# Side-chain substitutions in a nanobody against UPF0102 protein MAMP_03125

Our target was UPF0102 protein MAMP_03125: MFAREKGQQIEKQVSCYLQKHGMRLIQQNYHCRGGEIDLIMKEKDTLVFVEVRFRKNARFGSALESVNSQKQTKIIHTAQHYIQTTSSPYQHYRFDVVAVTPADSSIQIEWIKNAFQLS

The starting nanobody, numbered sequentially along its chain, was: QVQLVESGGGLVQPGGSLRLSCAASGFSSDVFDLYTMGWFRQAPGQGLEAVAAISGLGSYTYYADSVKGRFTISRDNSKNTLYLQMNSLRAEDTAVYYCAATFDVDPTPEDDMQYWGQGTLVTVSS

A model of the two together, with the target as the first chain:
Amino acid sequence: MFAREKGQQIEKQVSCYLQKHGMRLIQQNYHCRGGEIDLIMKEKDTLVFVEVRFRKNARFGSALESVNSQKQTKIIHTAQHYIQTTSSPYQHYRFDVVAVTPADSSIQIEWIKNAFQLS
Amino acid sequence: QVQLVESGGGLVQPGGSLRLSCAASGFSSDVFDLYTMGWFRQAPGQGLEAVAAISGLGSYTYYADSVKGRFTISRDNSKNTLYLQMNSLRAEDTAVYYCAATFDVDPTPEDDMQYWGQGTLVTVSS
């Protein structure tokens, strides 16, 4: 499936980018009933759940706008499942959104830290 | 600026073979393998037809029904090059063949292609 391979490539690009910026990869493609998380990363003592988006055109809004409230709820649910199931030792966690779009002969990465929160 | 340049077209007899190449330039380092690549063709007096497509890493391919079993698409990401091996050529394969690239996941609509080559003519005639 063309879309599946593209998604995997984009997630790899994002993972490499985040690691160059001080994060460490813990796990990829974590899922449970009702949701999934693309990347689970660590930044210092913070557990970071990352949603990866790719878009044909950056003109239509920010990376955060592409993750609606319904999707946010599913990501939060899946993160809570991960924390409980793995008996996570981390005291702090956050949710980041990263979008990848084409930029002429290259790519553009928009990284929004703490893009949404558990309310 | 991205450029796609086709080569390998020419005159060939029915039943013969040709190999088309598409050299891509202007992509930043390691970006070529993020693009879906395809071959399109246009016969005289006809519209543009998607012939074959290949995903960035080559795990998935598409072929038009008219060319399945005769044509093979491939890519060499170390050389930024796309190929089309055309075997058992027929008169109806006569067309200008175009290389195209997109960041999008849909390999066949010509409206979704971001970059196009100028084309190379393939003529199948006795």

Every structure and change in binding here came from a computational model of the interface, and none was measured.

## L57G

The L57G mutant's predicted affinity for the target decreased. In the binder's CDR2, Leu57 had rested against the target's helical Glu5 and Gln9, with a backbone hydrogen bond to Glu5. The mutant could not be placed reliably, but glycine plausibly gave up that surface and loosened the loop. The starting design remained our template, the best design so far.

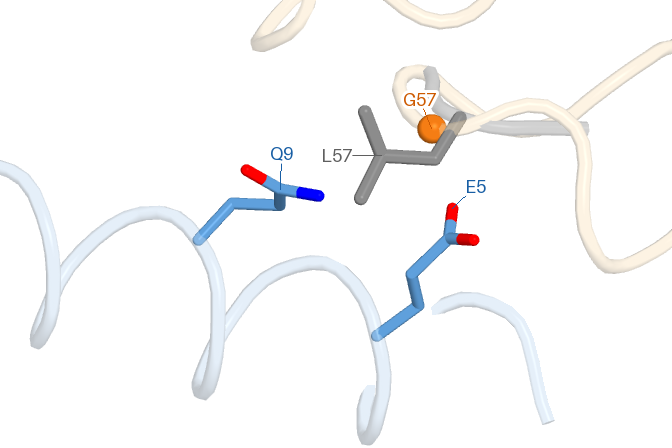
L57G beside target Glu5 and Gln9, with the old side chain in gray, the new residue in orange and the target's residues in blue. These views use one predicted model apiece and draw its polar contacts as dashes; a bond that most other predictions lack is treated as absent in the text.

## S28H and T61Y

Together, S28H and T61Y left the nanobody a weaker predicted binder. Its CDR1 Ser28 had hydrogen-bonded to the backbone of target Ser105 and touched Ser106, while its CDR2 Thr61 only grazed target Phe2. With no trustworthy model of the new complex, neither substitution could be singled out.

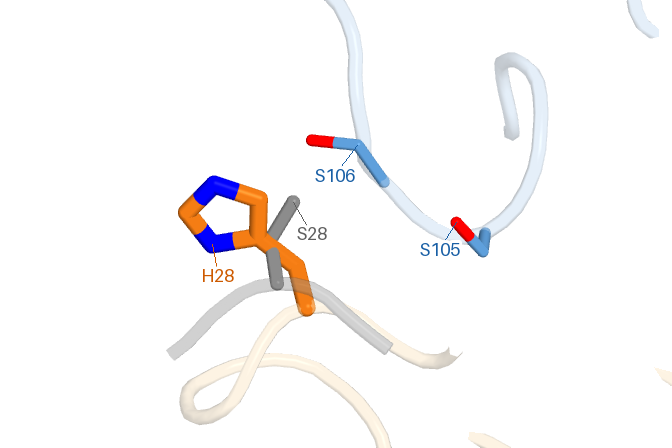
S28H near target Ser105 and Ser106.

## G58R and Y62I

The computed outcome of G58R with Y62I was a loss of binding. In CDR2, Gly58 had scarcely reached target Glu5, and Tyr62 had leaned on target Phe2. The new contacts were uncertain. Isoleucine may have been a poor substitute for an aromatic ring, or arginine may have strained a turn suited to glycine.

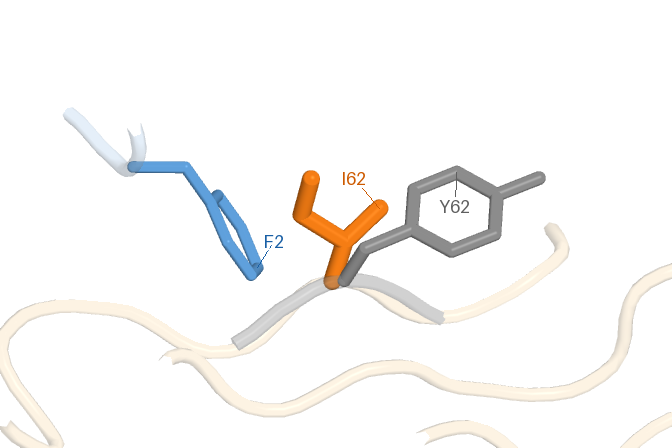
Y62I near target Phe2, with the mutant laid onto the template's pose.

## T36F

In terms of predicted binding, T36F was a step backward from the template. Thr36, in CDR1, had touched target Phe2. Adding a second ring there might sound attractive, but no convincing complex emerged, perhaps because phenylalanine was too bulky or rigid for the space.

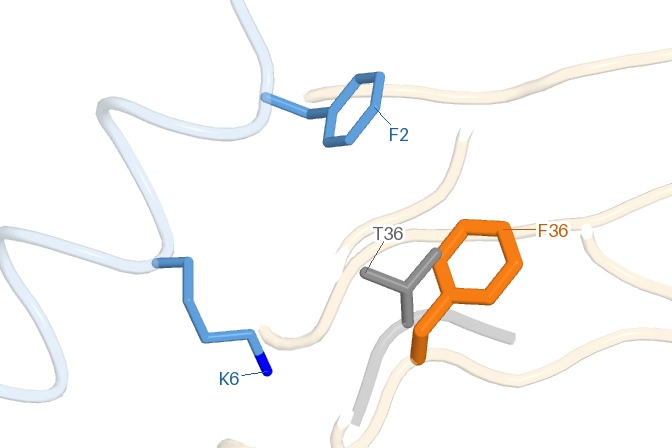
T36F beside target Phe2 and Lys6.

## S28E

The S28E mutant's modelled affinity increased, and it became the template. Binder Glu28 kept the backbone-to-backbone hydrogen bond with target Ser105 and lay against both Ser105 and Ser106. The serine's side-chain hydrogen bond disappeared, as did a backbone bond from binder Gly26 to target Ser105. The longer side chain's wider contact with this loop apparently outweighed those losses.

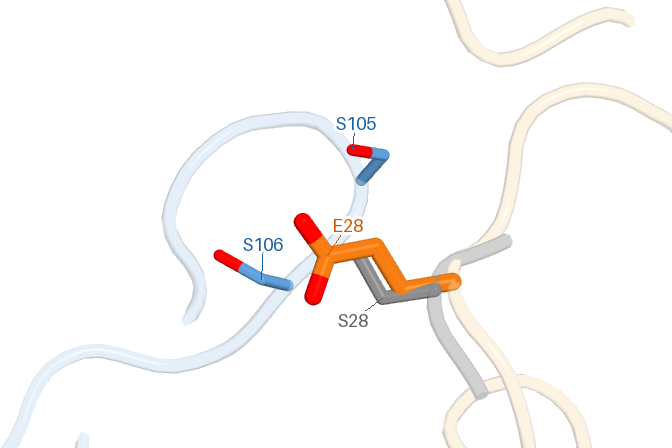
S28E alongside target Ser105 and Ser106.

## F103S

F103S left the nanobody a far weaker binder in the prediction. Consider how much Phe103 had been doing in CDR3: its backbone hydrogen-bonded to target Lys6, and it nestled among the target's Ile10, Phe54, Val100, Thr101, Pro102 and Ile107. The mutant's position was unresolved, but a small, polar serine presumably could not fill that largely hydrophobic patch.

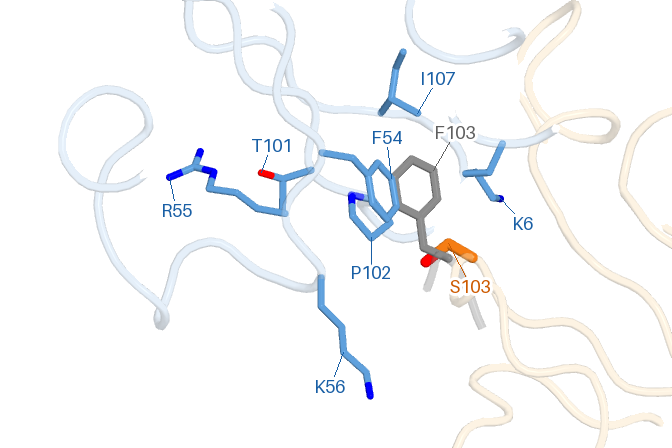
F103S among target Lys6, Phe54, Arg55, Lys56, Thr101, Pro102 and Ile107.

## V31L and G56T

The predicted result of V31L with G56T was a large loss of binding. Val31 in CDR1 had contacted target Ser106, and the backbone of Gly56 in CDR2 had hydrogen-bonded to target Glu5. Threonine might have distorted that backbone, or leucine might have crowded the target's loop. There was no dependable structure to decide between them.

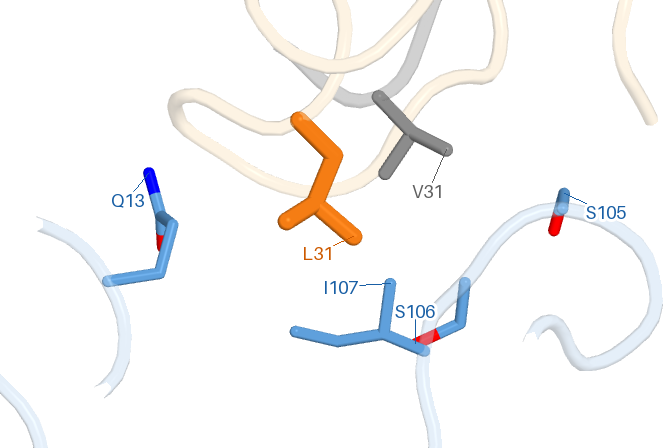
V31L with target Gln13, Ser105, Ser106 and Ile107.

## I54M

For computed binding, I54M was a long step back from the template. Ile54 in CDR2 had only brushed target Phe2, and the mutant had no clear binding mode, so contacts did not explain the drop. The branched isoleucine may have supported the loop from within.

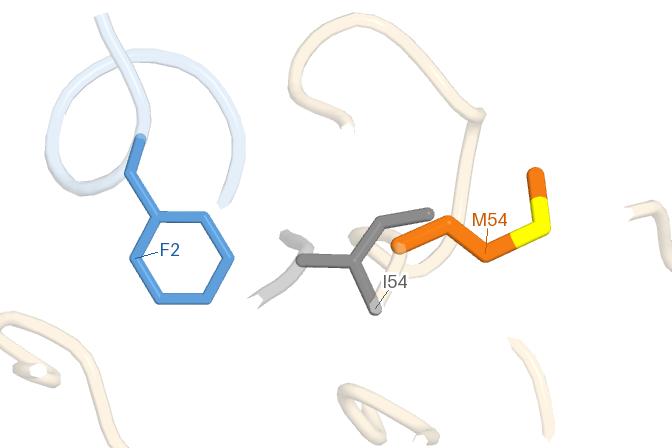
I54M near target Phe2.

## I54E and Y60V

With I54E and Y60V, both in CDR2, expected affinity fell sharply. Although binder Ile54 hardly met the target, Tyr60 had covered the target's Met1, Phe2 and Glu5 and hydrogen-bonded to the Met1 backbone. The new arrangement was uncertain. Valine probably lacked the tyrosine's reach, and glutamate may have put a charge in a sheltered position.

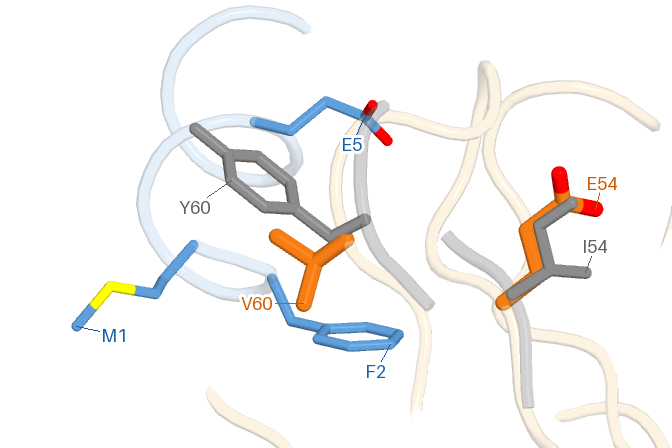
Y60V and I54E with target Met1, Phe2 and Glu5, the mutant superimposed on the template's pose.

## F27W and L34V

F27W and L34V, both in CDR1, made the nanobody a much weaker predicted binder. Its Phe27 had made only glancing contact with target Ser105, whereas its Leu34 had touched target Gln9 and formed a backbone hydrogen bond to target Lys6. The model could not settle on a complex. Either the larger tryptophan or the shorter valine could have altered the loop's shape.

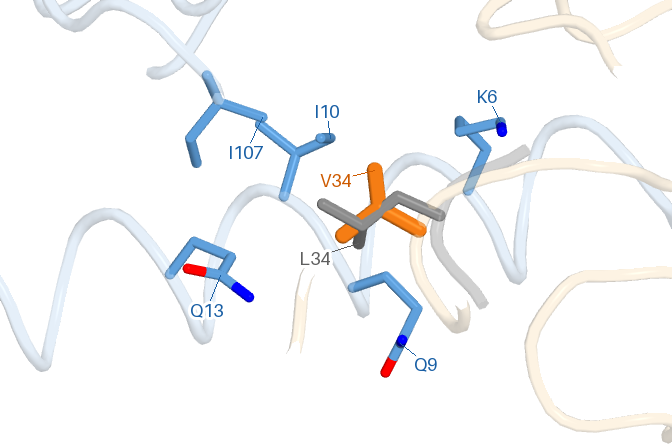
L34V amid target Lys6, Gln9, Ile10, Gln13 and Ile107.

## D33S and T36L

The outcome of D33S with T36L was a predicted gain in binding, and both CDR1 substitutions joined S28E in the template. Binder Ser33 kept the backbone hydrogen bond to target Gln9, and Leu36 still met target Phe2. The new contacts appeared in CDR3, where Phe103 now pressed against target Lys6 and Val105 against target Phe2.

Recall that phenylalanine at binder position 36 had fared worse. Leucine may have offered more hydrophobic surface than threonine without a ring's bulk. But removing the charge at position 33 could also have helped, so the credit belonged to the pair.

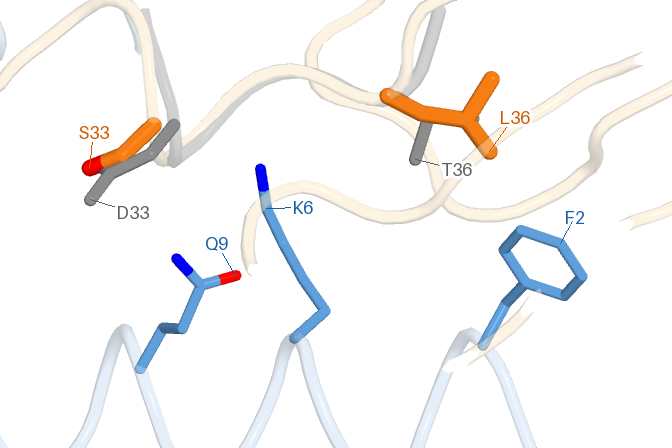
T36L and D33S with target Phe2, Lys6 and Gln9.

## V31H and D112Y

In modelled binding, V31H with D112Y fell far behind the template. In CDR1, His31 kept valine's contact with target Ser106, added a hydrogen bond to it and reached target Ile107. Binder Glu28 also gained a hydrogen bond to that serine.

In CDR3, however, Asp112's salt bridge to target Lys56 gave way to a faint touch from tyrosine, and binder Phe103 lost its packing against target Lys6 and Val100. Those losses seem to have mattered more than the added hydrogen bonds, although the two substitutions were not separated.

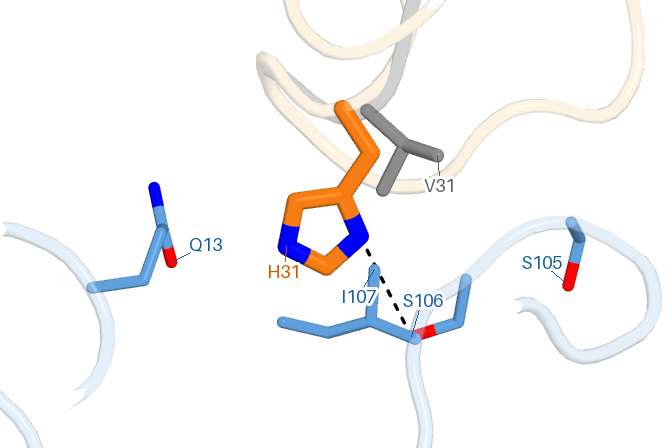
V31H with target Gln13, Ser105, Ser106 and Ile107.

## Y60K

The Y60K mutant's predicted affinity decreased steeply. In this template, Tyr60 of CDR2 lay across target Met1, Phe2 and Glu5. You might expect lysine to pair with that glutamate, but no reliable complex supported the idea. A flexible, charged chain was probably a poor replacement for the ring's broad face.

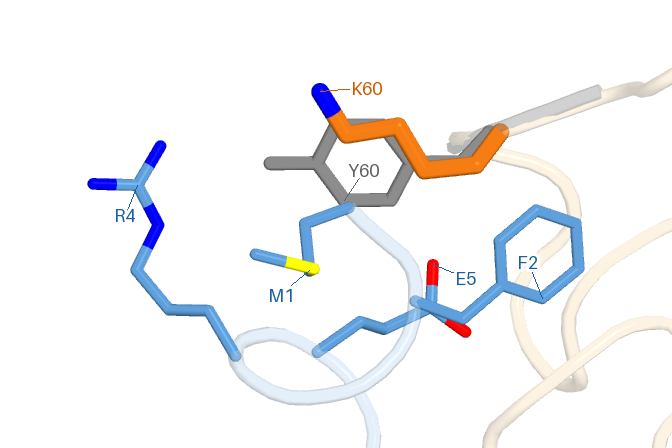
Y60K beside target Met1, Phe2, Arg4 and Glu5.

## T61I

T61I left the nanobody a far weaker binder by computation. Thr61 in CDR2 had been at the very edge of contact with target Phe2, and the mutant's placement was doubtful, so the contacts offered no explanation. Both this and the earlier mutant carrying T61Y lost ground, hinting at a structural role for the threonine.

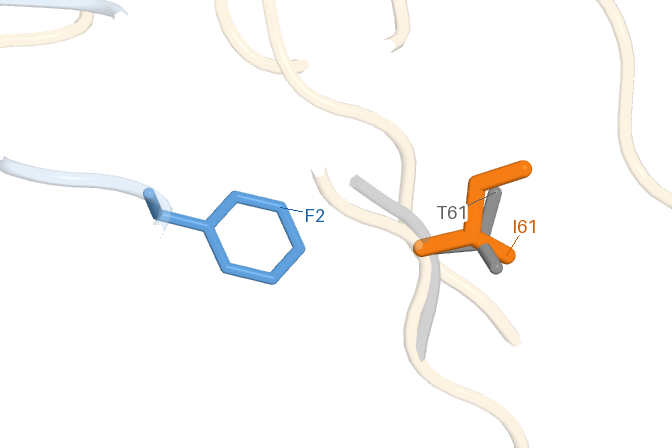
T61I near target Phe2, with the mutant overlaid on the template's pose.

## D112N

D112N brought a gain in predicted binding and was carried into the template. In CDR3, Asp112 had formed a salt bridge with target Lys56, whereas Asn112 hydrogen-bonded to that lysine through both backbone and side chain. Why might giving up a salt bridge help? A neutral amide generally costs less to strip of water, and unlike the tyrosine tried earlier, this compact one stayed engaged with the lysine.

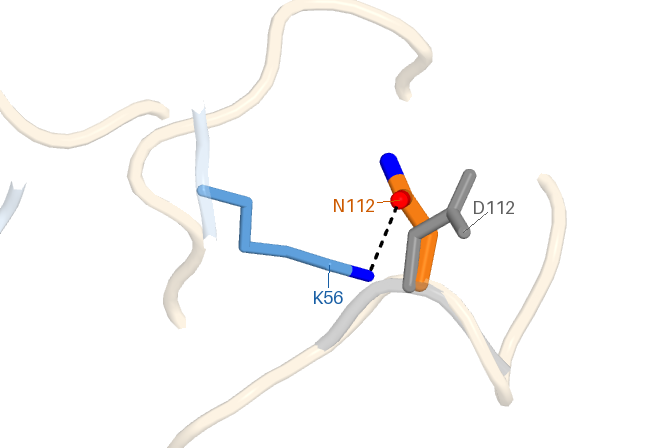
D112N next to target Lys56.

## Y60K and F103Y

In terms of predicted binding, Y60K with F103Y was a large step backward, and the template stood. Binder Lys60 still touched target Met1 and Phe2 but lost Glu5. Binder Tyr103 retained the backbone hydrogen bond to target Lys6 and contact with Lys6 and Pro102. It picked up target Phe54 but lost Ile10, Lys56, Val100, Thr101 and Ile107.

Elsewhere, binder Leu34 reached target Gln13, while binder Gln114 lost its hydrogen bond to the backbone of target Lys56. The added hydroxyl may have suited the hydrophobic patch poorly, but Y60K alone had already been very costly, so the share due to F103Y remained unknown.

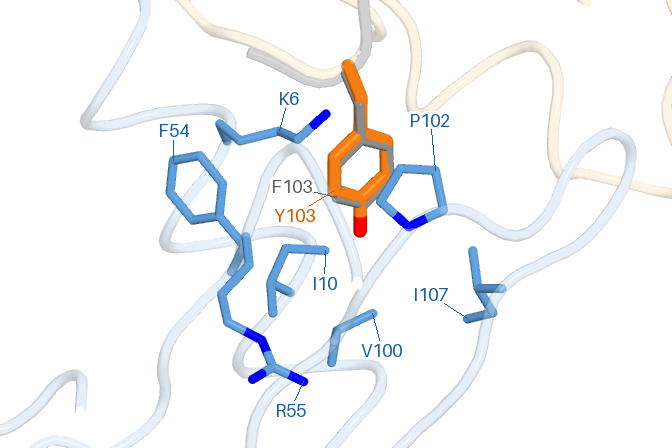
F103Y among target Lys6, Ile10, Phe54, Arg55, Val100, Pro102 and Ile107.

## S28E, D33S, T36L and D112N together

The best design of the series carried these four substitutions and was predicted to bind far better than the start, with a confidently modelled interface.

Its sequence was: QVQLVESGGGLVQPGGSLRLSCAASGFESDVFSLYLMGWFRQAPGQGLEAVAAISGLGSYTYYADSVKGRFTISRDNSKNTLYLQMNSLRAEDTAVYYCAATFDVDPTPEDNMQYWGQGTLVTVSS

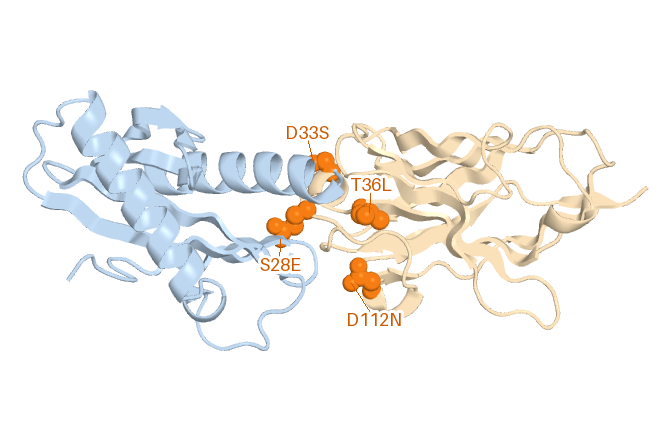
The whole final complex, with the target pale blue, the binder pale orange and the side chains that differ from the start as orange spheres.

So what did this target want? The predictions favored hydrophobic cover for its Phe2, supplied by binder Leu36, Tyr60, Tyr62, Val105 and Pro107, and a phenylalanine at binder position 103 for the patch around target Ile10, Val100, Pro102 and Ile107. They also favored an intact CDR2, whose Ser55, Gly56, Leu57 and Ser59 hydrogen-bonded to target Glu5. At the target's loops, they preferred binder Glu28 along Ser105 and Ser106, and a compact, neutral hydrogen-bonding partner, binder Asn112, for Lys56. The binder's Ser33 and Leu36 were supported only as a pair.

The changes to avoid, by these predictions, were shrinking binder Leu57 or Phe103, exchanging Tyr60 for lysine, putting phenylalanine at position 36, and disturbing Ile54 or Thr61, which mattered despite hardly meeting the target.